# Reshaping a nanobody against a Streptomyces cupin protein

The target, a Streptomyces cupin domain-containing protein: MTVRKIVLPPGGTTGWHYHPGRLLVVVDQGVLTHTHADLAVETLTAGNCLVEARGAEHAHIGTNLGDTPLVLHAIYFQPSPESPLAVQVAAPVASDRLAE

The starting nanobody, numbered sequentially along the chain: QVQLVESGGGLVQPGGSLRLSCAASGFTFSTYIMNWYRQVPGQGLEWVTSIGTGGTAAYADSVKGRFTVSRDNPKSTVSLQMNSLKPEDTGVYYCMAQKLGFPGARHWGQGTQVTVSS

All structures and binding outcomes here are predicted, not measured.

## 1. What do L100→Q and R106→W do to the nanobody?

Prediction: Binding is computed to be much weaker, so the starting design remains the current lead. In its CDR3 loop, L100 grazes target T43 and R106 rests against target L98. A rigid indole may fit poorly where flexible arginine sat, but the mutant has no reliable pose to show this.

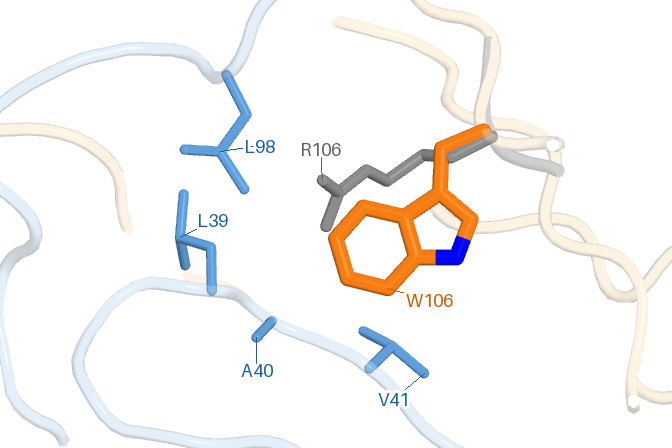
R106→W overlaid on the earlier pose near target L39, V41 and L98, with the old side chain gray, the new one orange and target residues blue. Throughout, dashed lines are the polar contacts of just the one model drawn; the text goes by what most predictions agree on, which may be fewer bonds.

## 2. How do A58→Y and R106→N fare?

Prediction: The pair is computed to be strongly unfavorable, with no dependable pose. A58 in CDR2 sets its methyl group against target T63, where tyrosine might be too bulky. Losing the long arginine could also be responsible.

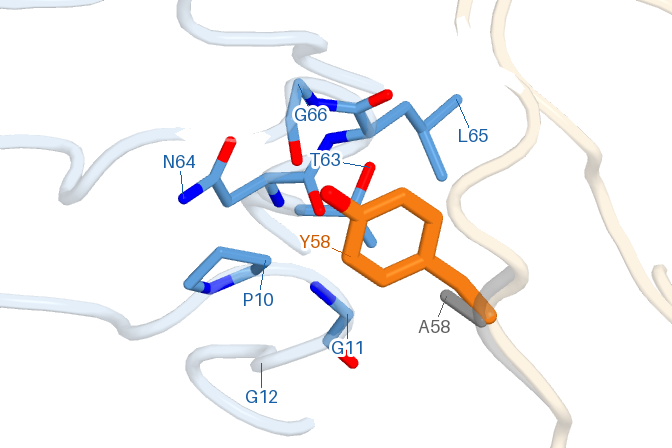
A58→Y overlaid on the earlier pose near target P10, T63 and L65.

## 3. What about S50→Q and T56→L in CDR2?

Prediction: Modelled binding is weaker. Q50 keeps serine's contact with target L65 and adds hydrogen bonds to target T35 and T63, while nanobody W47 reaches target W16. L56 still meets target L65 and G66 and gains D67, but loses P10 and threonine's hydrogen bond to the G66 backbone. Leucine has no hydroxyl, and that loss may outweigh the gains.

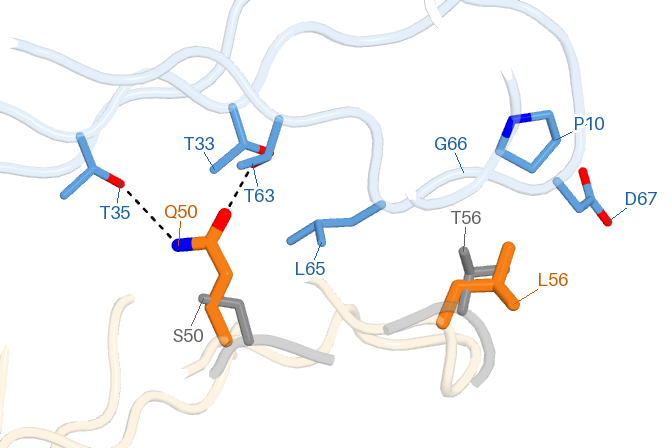
S50→Q and T56→L among target P10, T35, T63, L65 and G66.

## 4. How does CDR2 respond to G52→D and A57→L?

Prediction: Computed binding is far weaker, and the pose is uncertain. Both original residues lightly touch target L65, and A57 also brushes target G11. Larger side chains could crowd this spot, and aspartate would put a charge beside a hydrophobic leucine.

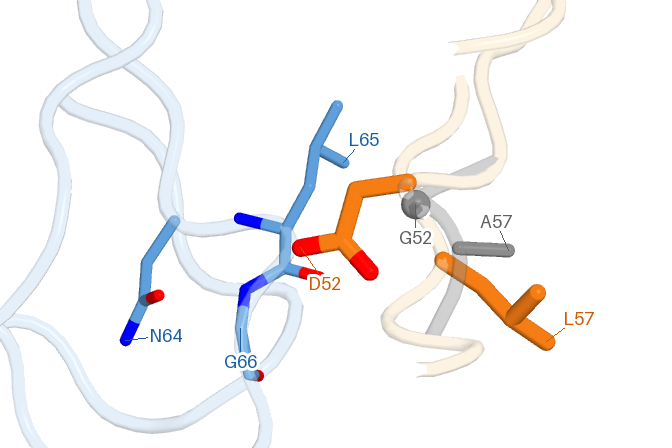
G52→D and A57→L overlaid on the earlier pose beside target N64, L65 and G66.

## 5. What happens with Q98→F and L100→I in CDR3?

Prediction: The mutant is computed to be favorable and becomes the current lead. Q98 lay against target V41, and F98 covers both V41 and E42. I100 grazes target T43 just as leucine did. An aromatic ring plausibly suits the nonpolar valine, though either substitution could supply the gain.

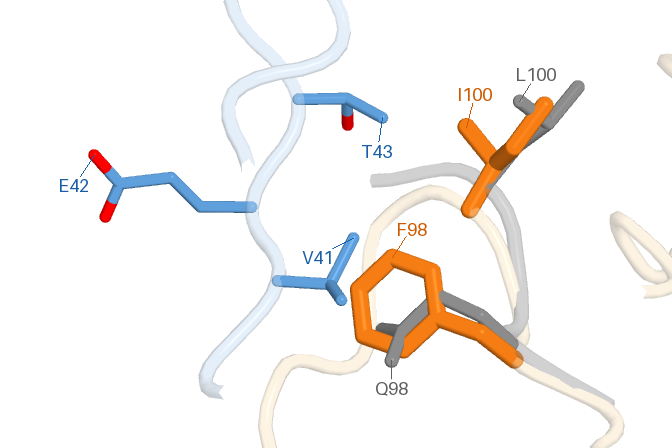
Q98→F and L100→I beside target V41, E42 and T43.

## 6. Where do I51→P and T56→P take the design?

Prediction: Toward much weaker computed binding, without a trustworthy pose. I51 only skims target L65, whereas T56 nestles against target P10, L65 and G66. Proline cannot donate the hydrogen bond to G66, and two prolines could distort the CDR2 backbone.

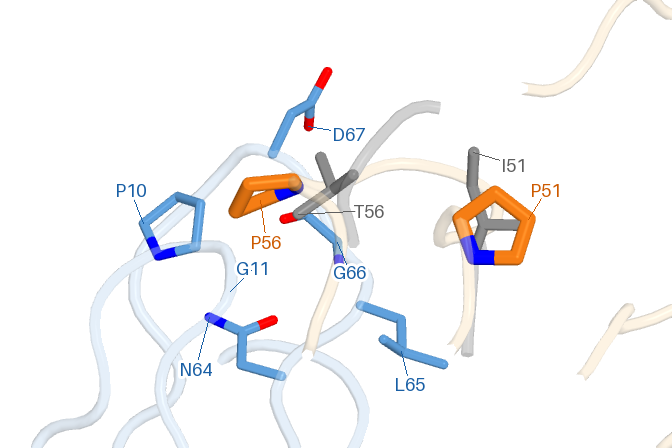
I51→P and T56→P overlaid on the earlier pose near target P10, L65 and G66.

## 7. What is the effect of F98→T and I100→V?

Prediction: Modelled binding is about the same, and the current lead stays. T98 keeps the contact with target V41 but loses E42, while V100 still brushes target T43. The aromatic ring therefore seems dispensable here.

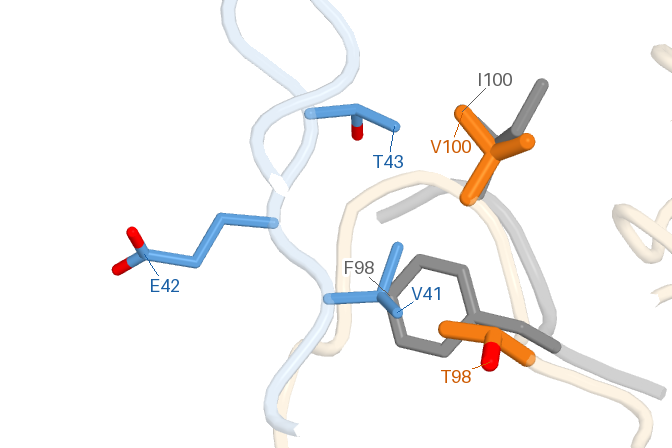
F98→T and I100→V beside target V41, E42 and T43.

## 8. What follows from F98→N and F102→P?

Prediction: The pair is computed to be roughly neutral and is not kept. N98 also holds target V41 without E42, so even a small polar side chain can serve. Neither phenylalanine nor proline at nanobody position 102 touches the target consistently.

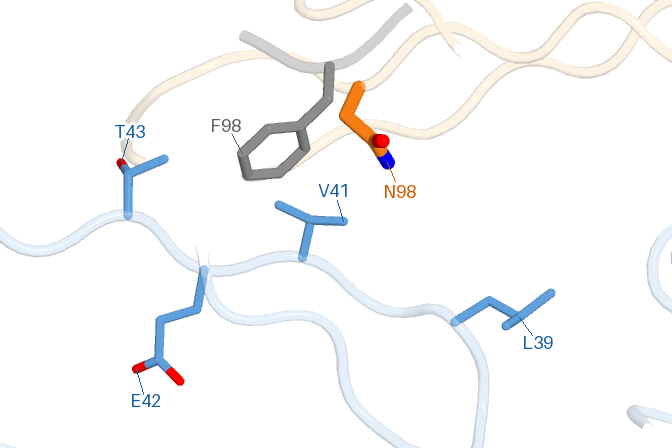
F98→N near target L39, V41, E42 and T43.

## 9. How about G52→V with F98→Y?

Prediction: This mutant is computed to be highly unfavorable and has no credible pose. Tyrosine adds only a hydroxyl to the ring facing target V41 and E42, at a position that has accepted varied residues. That makes the branched valine, replacing glycine beside target L65, the likelier cause.

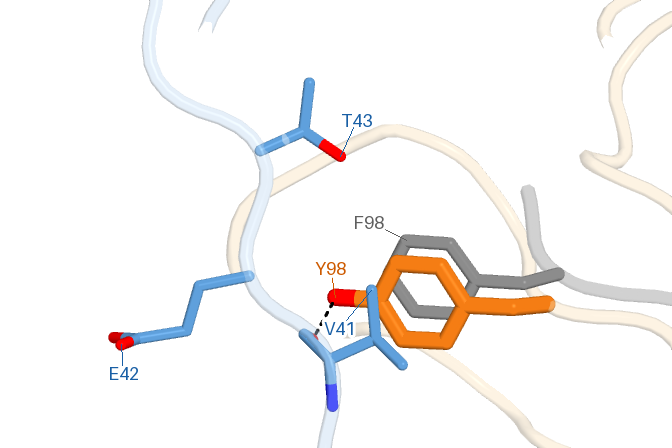
F98→Y beside target V41, E42 and T43.

## 10. What do G52→Q and T56→N bring?

Prediction: Modelled binding is much weaker, with the pose unresolved. Glutamine adds bulk next to target L65. Asparagine can donate hydrogen bonds, but may not reproduce threonine's fit against target P10 and G66.

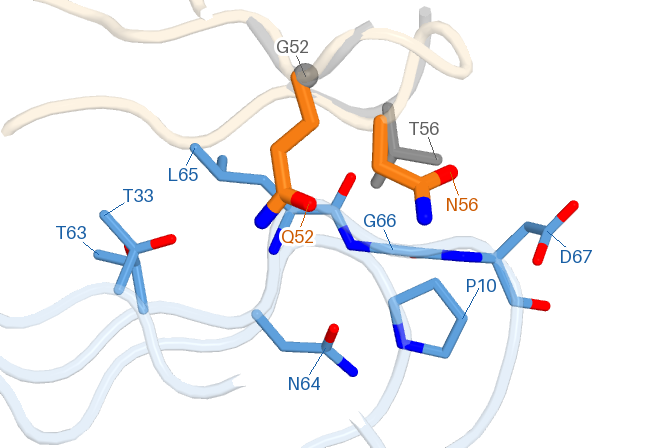
G52→Q and T56→N overlaid on the earlier pose near target P10, L65 and G66.

## 11. How do G52→D and R106→L play out?

Prediction: They are computed to be very unfavorable, leaving no reliable pose. In the current lead, R106 hydrogen-bonds to the backbone of target L39, which a leucine side chain cannot do. Glycine is also lost beside target L65, so either substitution might suffice.

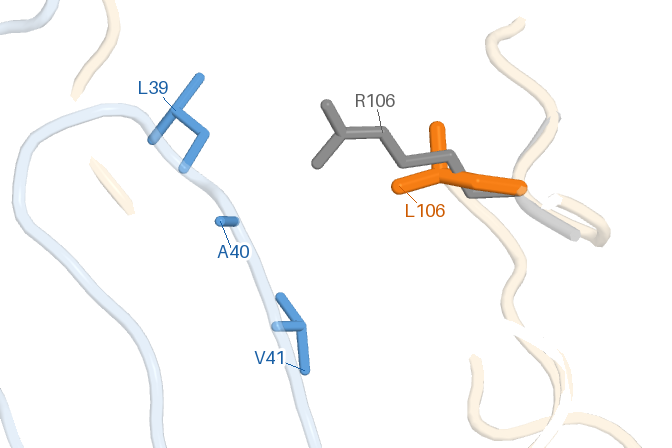
R106→L overlaid on the earlier pose beside target L39, A40 and V41.

## 12. What comes of G104→R and A105→D?

Prediction: Computed binding is stronger, making this mutant the current lead. Neither CDR3 position makes a lasting target contact, before or after. Elsewhere, nanobody P103 now meets target V41, and W47 meets target T63. The charged pair may act indirectly by shaping the loop.

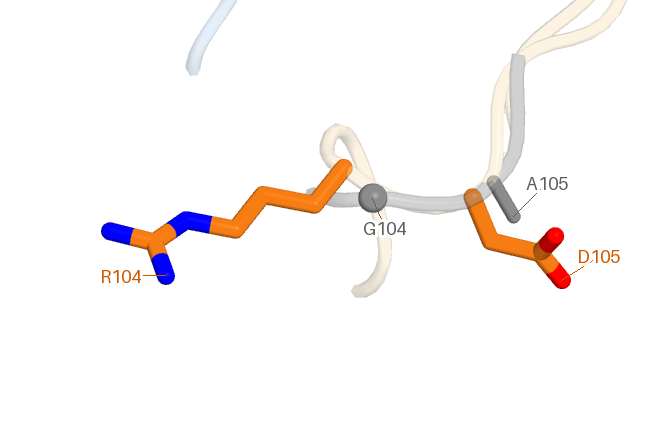
G104→R and A105→D, with no target residue close enough to draw.

## 13. What changes with M96→S and K99→E?

Prediction: The substitutions are computed to be favorable and join the current lead. S96 gives up methionine's faint contact with target V41, and position 99 stays clear of the target as lysine or glutamate. Nanobody W47 also loses target T63. These contacts do not explain the gain.

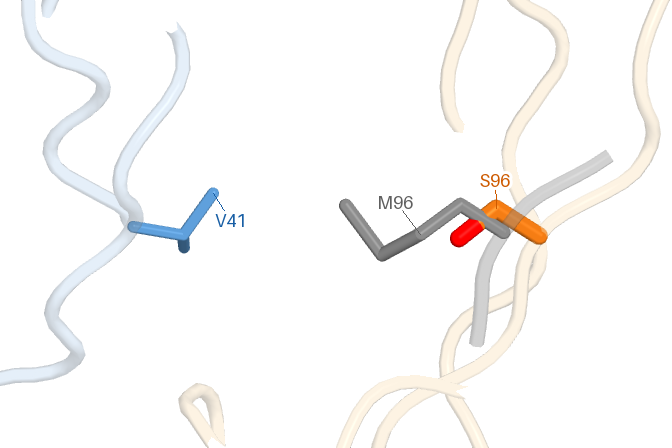
M96→S near target V41.

## 14. How does CDR3 take F98→T and F102→K?

Prediction: Modelled binding is weaker. T98 retains target V41, and K102 newly grazes target T43. Nanobody Y37 gains a hydrogen bond to the target L39 backbone, and R104 meets target A40. However, R106 loses its own bond to L39, and P103 leaves target V41 and E42. Since T98 was tolerated in mutant 7, lysine may be what disturbs the loop.

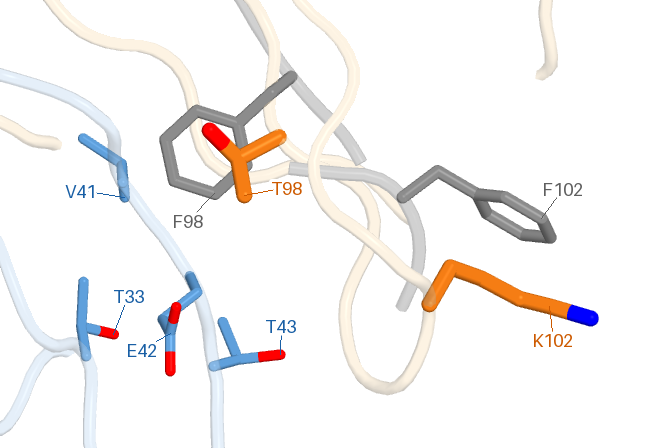
F98→T and F102→K near target T33, V41, E42 and T43.

## 15. What results from S50→D and P103→D?

Prediction: Computed binding is far weaker, and the nanobody shifts on the target. D50 still touches target L65, placing a charge against a nonpolar side chain. P103 lay along target V41, E42 and T43, but D103 makes no persistent contact. Lost proline rigidity or repulsion from E42 could contribute.

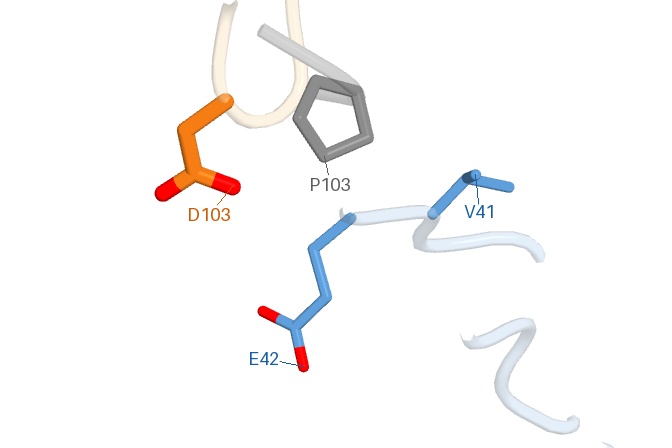
P103→D near target V41 and E42, with the earlier nanobody overlaid on the new pose.

## 16. What about G52→W and R104→Q?

Prediction: The mutant is computed to be strongly unfavorable, and its pose is uncertain. R104 only brushes target V41, so the large indole beside target L65 is the more plausible culprit. Every mutant replacing G52 has fared this way, though each carried a second substitution.

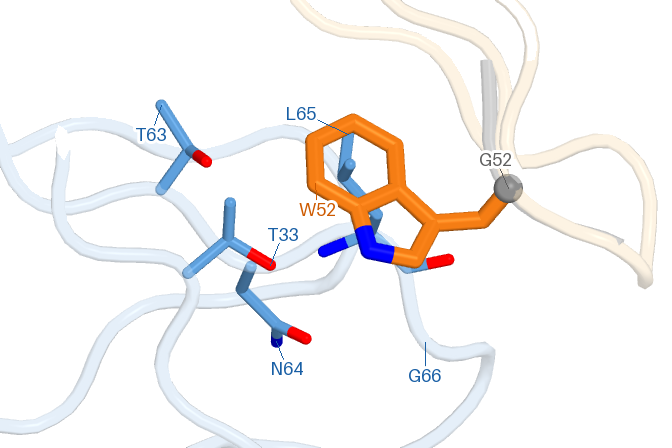
G52→W overlaid on the earlier pose near target T33, T63, L65 and G66.

## What this target wants from a binder

The best design is mutant 13, which carries M96→S, Q98→F, K99→E, L100→I, G104→R and A105→D. Its interface is confidently modelled, and its predicted binding is much stronger than at the start.

Its sequence: QVQLVESGGGLVQPGGSLRLSCAASGFTFSTYIMNWYRQVPGQGLEWVTSIGTGGTAAYADSVKGRFTVSRDNPKSTVSLQMNSLKPEDTGVYYCSAFEIGFPRDRHWGQGTQVTVSS

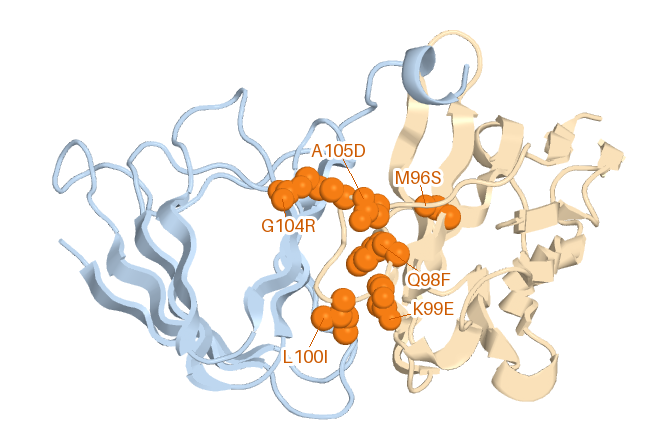
The final complex, with the target pale blue, the nanobody pale orange and side chains that differ from the start as orange spheres.

Around target T63, L65 and G66, the predictions favor a compact, uncharged CDR2: S50 and G52 beside L65 (which CDR1's I33 also covers), A58 against T63, and T56 hydrogen-bonding to the G66 backbone. Bulk, proline and aspartate all appeared in unfavorable mutants here, though always in pairs of substitutions.

Along target L39 to T43, they favor keeping CDR3's G101 for its backbone hydrogen bond to T43, P103 against V41 to T43, and R106 for its hydrogen bond to L39. Nanobody position 98 is more forgiving, accepting phenylalanine, threonine or asparagine against target V41. Aspartate at 103, lysine at 102 and replacements for R106 look best avoided.

The nanobody's framework, never varied here, adds hydrophobic contacts: Y37 and L45 meet target L39, while L45 and W108 meet target L98. L45 also forms a backbone hydrogen bond with target A94. Every predicted gain came from CDR3, mostly at positions with little direct contact, which suggests tuning that loop while preserving the residues that hold the target.